# An antibody Fv against a Thermococcus DUF1450 domain-containing protein

Target sequence: MGKNGCNVFPTAKVCKFCAGERLDDVVSILKRKGYEVSVEGCLGLCAKYDCGNINVIAGKVEISVRNMEELETAVGGGV

Starting Fv, numbered sequentially along each chain: VH: QVQLVQSGAEVKKPGASVKVSCKAFGYTLTYGYIHWVRQAPGQGLEWVGWISDYSGNANYAQKFQGRVTMTRDTSISTAYMELSRLRSDDTAVYYCARRGWGVDGWAIWGQGTMVTVSS VL: DIQMTQSPSSVSASVGDRVTIACRASESAGFIFNWYQQRPGKAPQLLIYANSKLHSGVPSRFSGSGSGTDFTLTINSLQPEDFATYYCQQRYGQTYTFGGGTKLEIK

This is the structural model for those sequences.
Amino acid sequence: MGKNGCNVFPTAKVCKFCAGERLDDVVSILKRKGYEVSVEGCLGLCAKYDCGNINVIAGKVEISVRNMEELETAVGGGV
Amino acid sequence: QVQLVQSGAEVKKPGASVKVSCKAFGYTLTYGYIHWVRQAPGQGLEWVGWISDYSGNANYAQKFQGRVTMTRDTSISTAYMELSRLRSDDTAVYYCARRGWGVDGWAIWGQGTMVTVSS
Amino acid sequence: DIQMTQSPSSVSASVGDRVTIACRASESAGFIFNWYQQRPGKAPQLLIYANSKLHSGVPSRFSGSGSGTDFTLTINSLQPEDFATYYCQQRYGQTYTFGGGTKLEIK
Repeated sequence: MGKNGCNVFPTAKVCKFCAGERLDDVVSILKRKGYEVSVEGCLGLCAKYDCGNINVIAGKVEISVRNMEELETAVGGGV
Repeated sequence: QVQLVQSGAEVKKPGASVKVSCKAFGYTLTYGYIHWVRQAPGQGLEWVGWISDYSGNANYAQKFQGRVTMTRDTSISTAYMELSRLRSDDTAVYYCARRGWGVDGWAIWGQGTMVTVSS
Repeated sequence: DIQMTQSPSSVSASVGDRVTIACRASESAGFIFNWYQQRPGKAPQLLIYANSKLHSGVPSRFSGSGSGTDFTLTINSLQPEDFATYYCQQRYGQTYTFGGGTKLEIK
């Protein structure tokens, strides 16, 4: 099953401090992409990237994007 | 570049409503958030709330719950703030603002809309 | 609710002076402080975001620092264009609070 029908329930961790007002929409996007979402405090990501970004760990992959459009692309298989 | 342009000044009587618009230029109003702030004459800045362009959901400061409504029309890249049951202490300049790209702070501000409430 | 205290409410200083403006939150909320400059009759302009990062185009004489509940904006070697009102802003969760402002006047 190329869509990977195997029961892999990936977790996405979202930095609530970085997301700010965008948090609920970010969670919605990640859930639609098939993640179980964990809203976290500090993930240490804004020390590596920018605190103004949306900073998430999707499965084991660190993703730092400027807005939700970029998030959808990055977690939806890239562009 | 990205700009926010607000509707013109308004004079209202107590008990009326006012609806201020904030039109975005230079990018799509699809994944952003518009914050509303007011400033009474000679006073500081006061956050009113925000609206999501993406979902249309809004979050209001508790002081304004029940009197403020924020909406947006993505087809014309415009956000609105409506404040009802106006009273004289609602006299203020009302600003819209948004984040810059990858910036936590509000790098982009409208020019402000003066709302005067007088009997 | 987190309450914000900004001090001083006004300060009189000369070109070339160093000025420090303080902002204190009532609780440590793990947090992002931004600083804005507002000239009379104009919208605020972003100076510092995420506690200490200079916004694009802001002169290096501005700096932000602090942690926990206490944050400062420092202006080294004041210039004529720096006489304005300054506001701190805290973001906590999905809501925002501004400090009361500091008016910086020429002596």

All structures and effects on binding described here are computed, not measured.

## CDR-H3 and the contacts around target E21

The first step, VH D104→A, leaves predicted binding about the same. The aspartate only grazes target C51 and G52, and alanine still brushes G52. VL Y49 gains a hydrogen bond to target D50, with no net benefit. The starting design remains the parent sequence, on which each change is made until a better design replaces it.

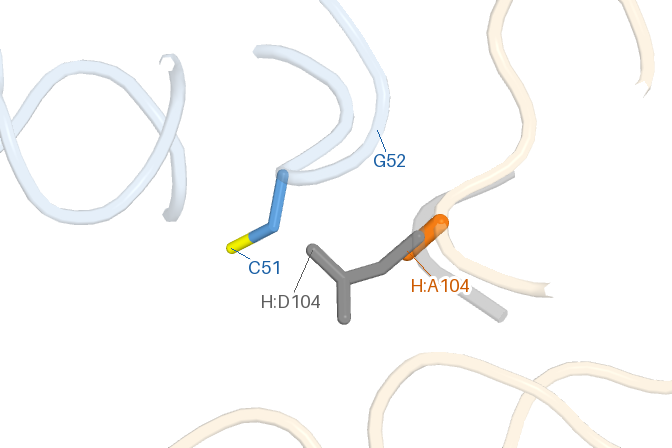
VH D104→A near target C51 and G52, with the old side chain gray, the new one orange and target residues blue. The close-ups each come from a single predicted structure, whose polar contacts are dashed; the text goes by what most predictions agree on, which may be fewer bonds.

Pairing VH Y33→D with VL R91→I is strongly disfavored by the calculation. The tyrosine lies against target E21, R22 and M68 and hydrogen-bonds to D25, while the arginine bonds to the backbone of target F17. The variant cannot be placed reliably, so its contacts are unknown, though aspartate seems ill suited to such acidic surroundings.

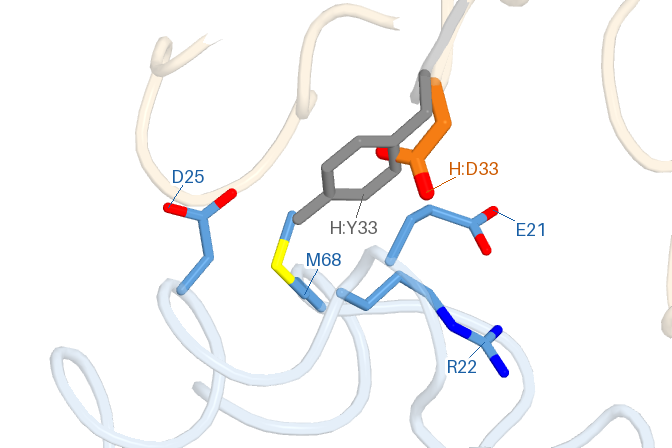
VH Y33→D, overlaid on the parent's pose, with target E21, R22, D25 and M68.

With VL K53→W and VL Q94→N, the Fv is expected to be a much weaker binder. Tryptophan gives up the lysine's salt bridge to target D50, and the shorter asparagine hardly reaches target E21, where glutamine rested. VH Y33 and Y54 also lose target M68. Either change could be responsible.

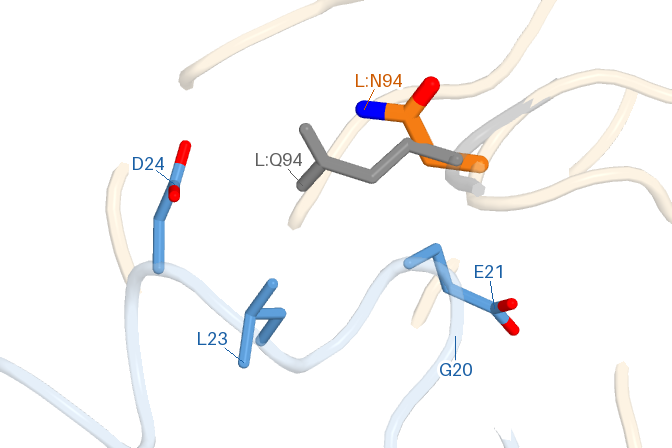
VL Q94→N beside target G20, E21, L23 and D24.

## Target F17, C51 and the acidic patch

The next step combines VH N57→K with VL F31→N, I32→R and Y92→F, and the calculation favors it. VH K57 forms a new salt bridge with target D24. VL N31 loses the phenylalanine's contact with target F17, but VL R32 now lies along F17, C18 and C51 and hydrogen-bonds to the C51 backbone. VL position 92 stays unengaged, and the VL K53 salt bridge disappears. The long basic side chains plausibly supply the gain, though neither is tested alone. All four changes enter the parent sequence.

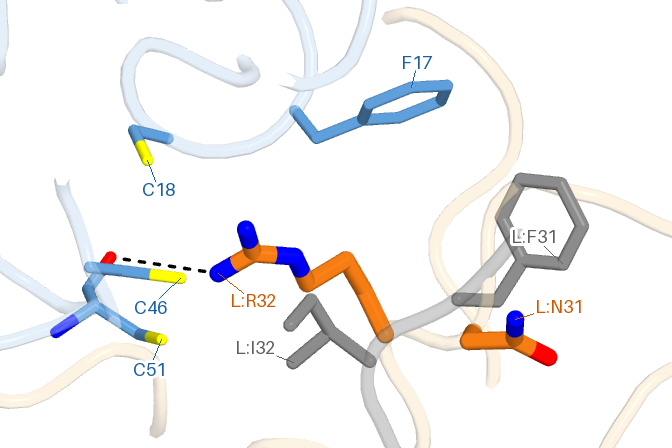
VL I32→R and F31→N with target F17, C18, C46 and C51.

VH D104→K is strongly disfavored. Where aspartate made only glancing contact, lysine forms a salt bridge with target D50 and meets G52. Elsewhere, however, VH H35, Y54 and R99 lose contacts with target E21, E72 and R22, respectively. The new bridge may come at the cost of the wider fit.

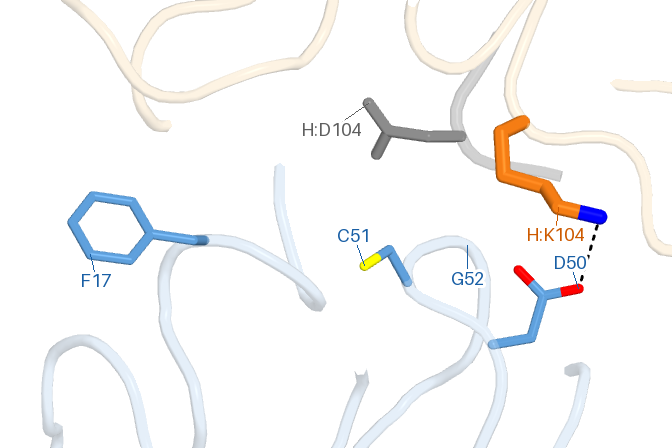
VH D104→K with target F17, D50, C51 and G52.

A much weaker binder is expected from VH H35→R together with VH Y54→L. Arginine replaces the histidine's hydrogen bond and close fit to target E21 with a salt bridge. Leucine still touches target D25 and M68, but loses I29 and the tyrosine's hydrogen bonds to target R32 and E72. Crowding by arginine and loss of the phenol group are both possible causes.

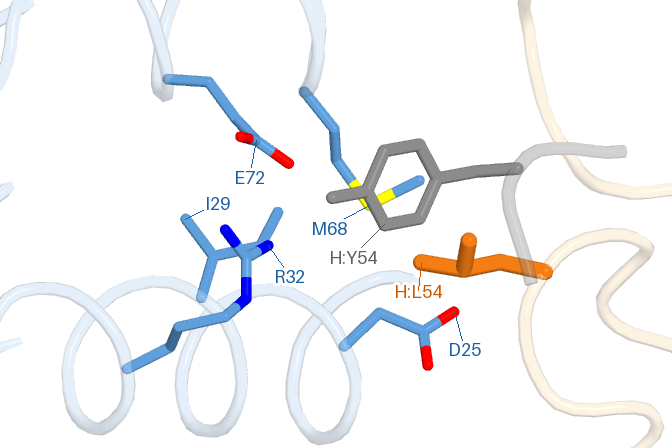
VH Y54→L with target D25, I29, R32, M68 and E72.

## CDR-L3 and the VH loops

The calculation disfavors VH W101→D combined with VL R32→M, R91→V and Q94→E. VH D101 keeps contact with target R66 and adds a hydrogen bond to N67. In VL, methionine and valine cannot reproduce the arginines' hydrogen bonds to the target backbone, and E94 puts a negative charge near target D24. These costs may outweigh any gain.

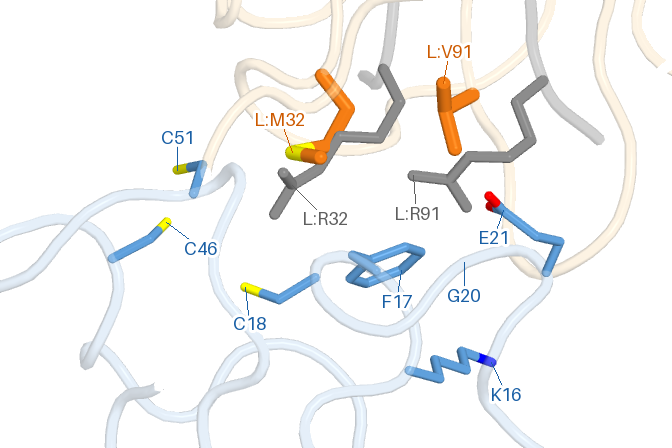
VL R32→M and R91→V with target F17, C18, G20, E21 and C51.

VL G30→K with VL Q94→L is expected to give a weaker binder. Lysine settles against target F17, which glycine scarcely reached, but leucine draws back from target E21, and VH W101 loses target R66. Each variant lacking VL Q94 fares worse, which hints that glutamine suits this polar spot, although it never changes alone.

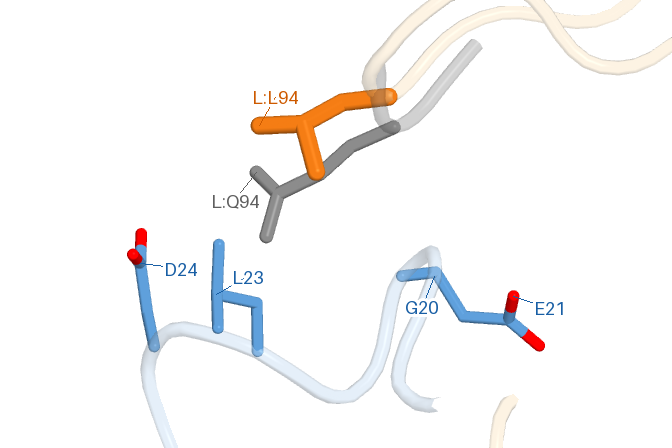
VL Q94→L beside target G20, E21, L23 and D24.

On its own, VH Y33→K is heavily disfavored by the calculation. Lysine stays on target E21 and reaches D24 for a salt bridge, but drops the tyrosine's contacts with R22 and D25. The pose shifts, breaking the VH R99 salt bridge to target E21 and the VH S55 hydrogen bond to target D25. Complementary charge appears to be no substitute for the ring and its hydroxyl.

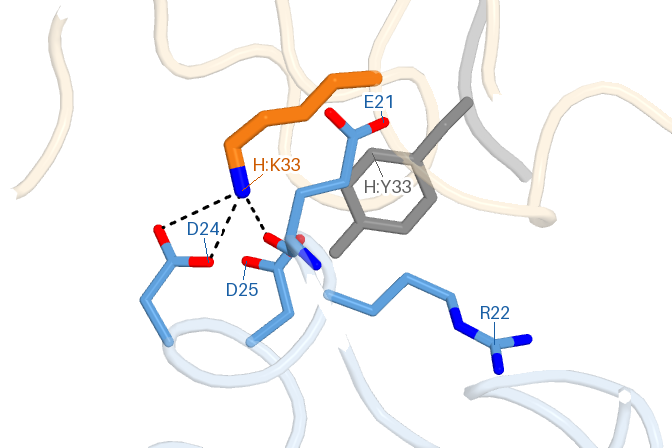
VH Y33→K with target E21, R22, D24 and D25.

VH W101→D, now made alone, is expected to yield a stronger binder. Like tryptophan, aspartate lies against target R66, and it also hydrogen-bonds to N67. Next door, VH G102 gains a backbone-to-backbone hydrogen bond with target R66. A small acidic residue seems to suit this polar, basic loop, suggesting that the VL changes caused the earlier combination's decline. VH D101 joins the parent sequence.

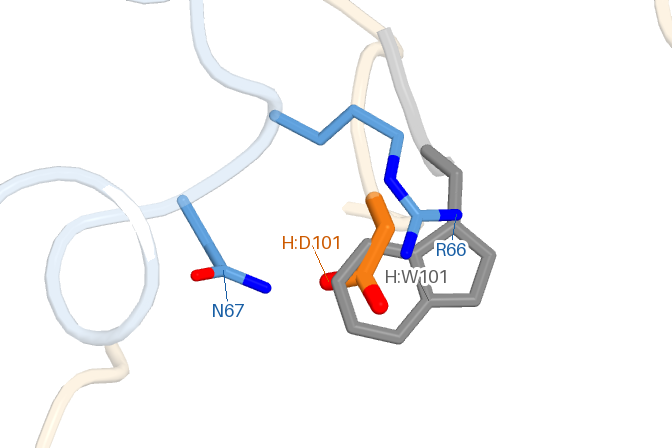
VH W101→D beside target R66 and N67.

The calculation is indifferent to VH V103→I. Both side chains merely skim target G52, so the extra carbon finds nothing new to cover, and valine stays.

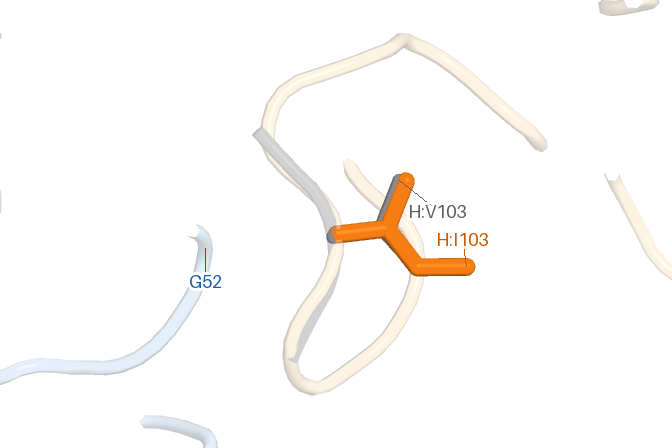
VH V103→I near target G52.

VH R99→W is expected to make a far weaker binder. Tryptophan contacts target E21 and R22, hydrogen-bonds to E21 and removes a positive charge close to R22. However, the salt bridge to E21 goes, as do contacts from VH Y31, Y33 and D101 to target E72, M68 and R66. The charge pair probably matters more than the repulsion, and the bulky ring may also disturb its neighbors.

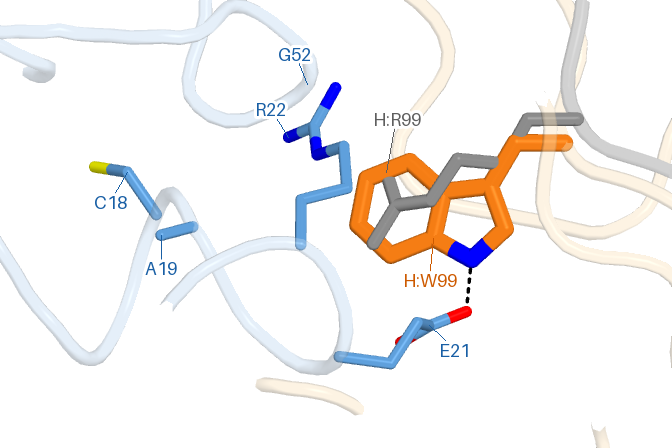
VH R99→W with target C18, A19, E21, R22 and G52.

## The VL side, facing target C51 and F17

VL N31→L is neither favored nor disfavored. Leucine sits more fully against target C51 than asparagine does, but this contact apparently adds little, and the change is not kept.

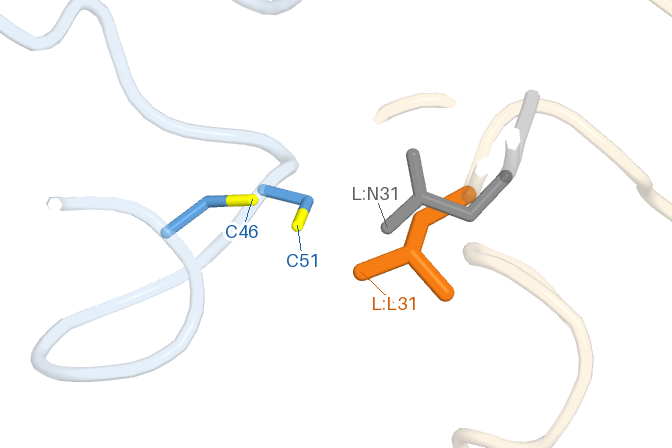
VL N31→L beside target C46 and C51.

Taken alone, VL R91→I is strongly disfavored. Arginine hydrogen-bonds to the backbone of target F17 and rests on G20, whereas isoleucine makes no lasting contact. VL F92 and Y96 pick up contacts, but VH loses some with target R66, M68 and E72. The position seems to need arginine's reach and its ability to donate hydrogen bonds.

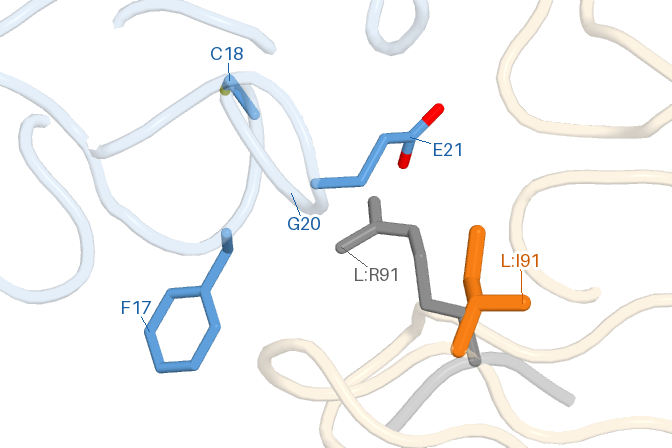
VL R91→I with target F17, C18, G20 and E21.

## CDR-H1 and the other loops

The calculation favors VH G32→H together with VH A58→T. Histidine lies against target N67, where glycine offered no side chain, while VH position 58 has no stable contact before or after. VH Y31 loses its hydrogen bond to target E72. Histidine is the more visible explanation, but an indirect effect of threonine cannot be excluded. Both pass into the parent sequence.

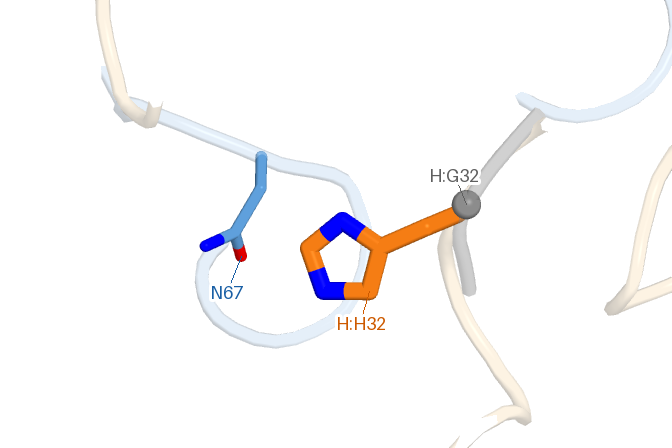
VH G32→H beside target N67.

Predicted binding is essentially unchanged by VL N51→A. Neither residue engages the target, and an added contact between VH K57 and target D24 makes no evident difference. The parent sequence keeps asparagine.

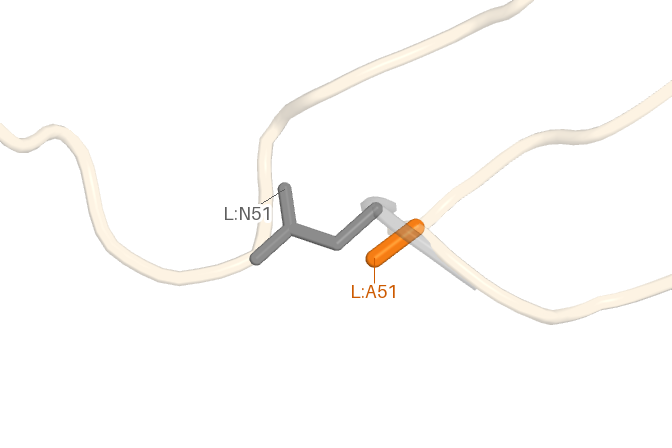
VL N51→A, with no target residue near enough to draw.

Combining VH Y54→H with VH R99→W is expected to produce a much weaker binder. Histidine only brushes target D25, giving up the tyrosine's contacts with target I29, R32 and M68. Tryptophan again removes the salt bridge to target E21. Since that change was already costly alone, the histidine's share is unclear.

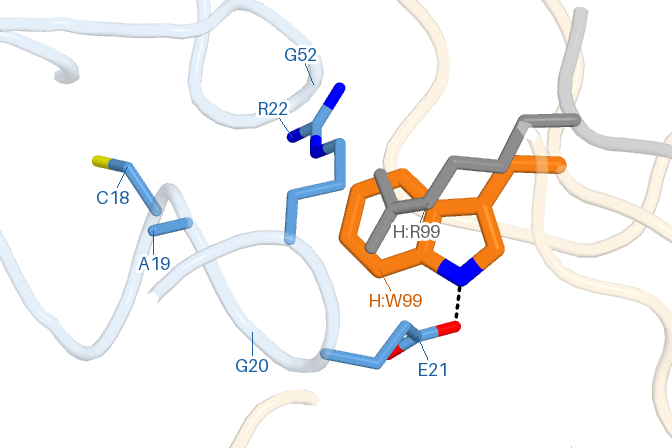
VH R99→W among target C18, A19, G20, E21, R22 and G52.

VH Y31→G with VH D101→E comes out about level in the calculation and is not adopted. Glycine loses the ring's contacts with target M68, E69 and E72, but forms a backbone hydrogen bond with M68. VH T30 and Y54 gain bonds to target E69 and E72. Glutamate keeps the aspartate's contacts, though the VH G102 backbone bond is lost. Gains and losses may cancel.

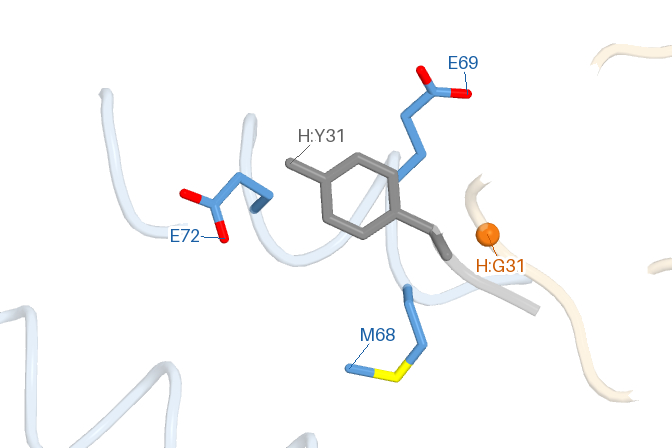
VH Y31→G with target M68, E69 and E72.

## The whole interface

The best design carries VH G32→H, N57→K, A58→T and W101→D, with VL F31→N, I32→R and Y92→F. It is expected to be a much stronger binder than the starting Fv, and its interface is modelled with confidence.

Final sequence: VH: QVQLVQSGAEVKKPGASVKVSCKAFGYTLTYHYIHWVRQAPGQGLEWVGWISDYSGKTNYAQKFQGRVTMTRDTSISTAYMELSRLRSDDTAVYYCARRGDGVDGWAIWGQGTMVTVSS VL: DIQMTQSPSSVSASVGDRVTIACRASESAGNRFNWYQQRPGKAPQLLIYANSKLHSGVPSRFSGSGSGTDFTLTINSLQPEDFATYYCQQRFGQTYTFGGGTKLEIK

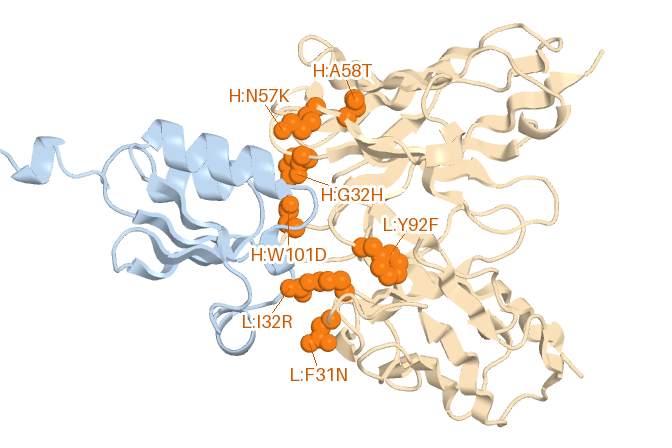
The final complex, with the target pale blue, the binder pale orange and side chains that differ from the start as orange spheres.

The predictions favor a binder that surrounds target E21 with a positive charge at VH R99, hydrogen-bond donors at VH H35 and VL Y96, and close contact from VH Y33, VH W50 and VL Q94. Target D25 takes hydroxyl groups from VH Y33, S52 and S55, with the VH Y54 ring alongside. Single changes argue most clearly for keeping tyrosine at VH 33 and arginine at VH 99 and VL 91.

Around this center, the calculation prefers an acidic side chain at VH 101, facing target R66 and N67. Lysine at VH 57 near target D24, arginine at VL 32 near target F17 and histidine at VH 32 near target N67 are supported only as parts of combinations. The predictions argue against lysine at VH 33 or 104, even though each adds a salt bridge, and against trading the central arginines for hydrophobic side chains.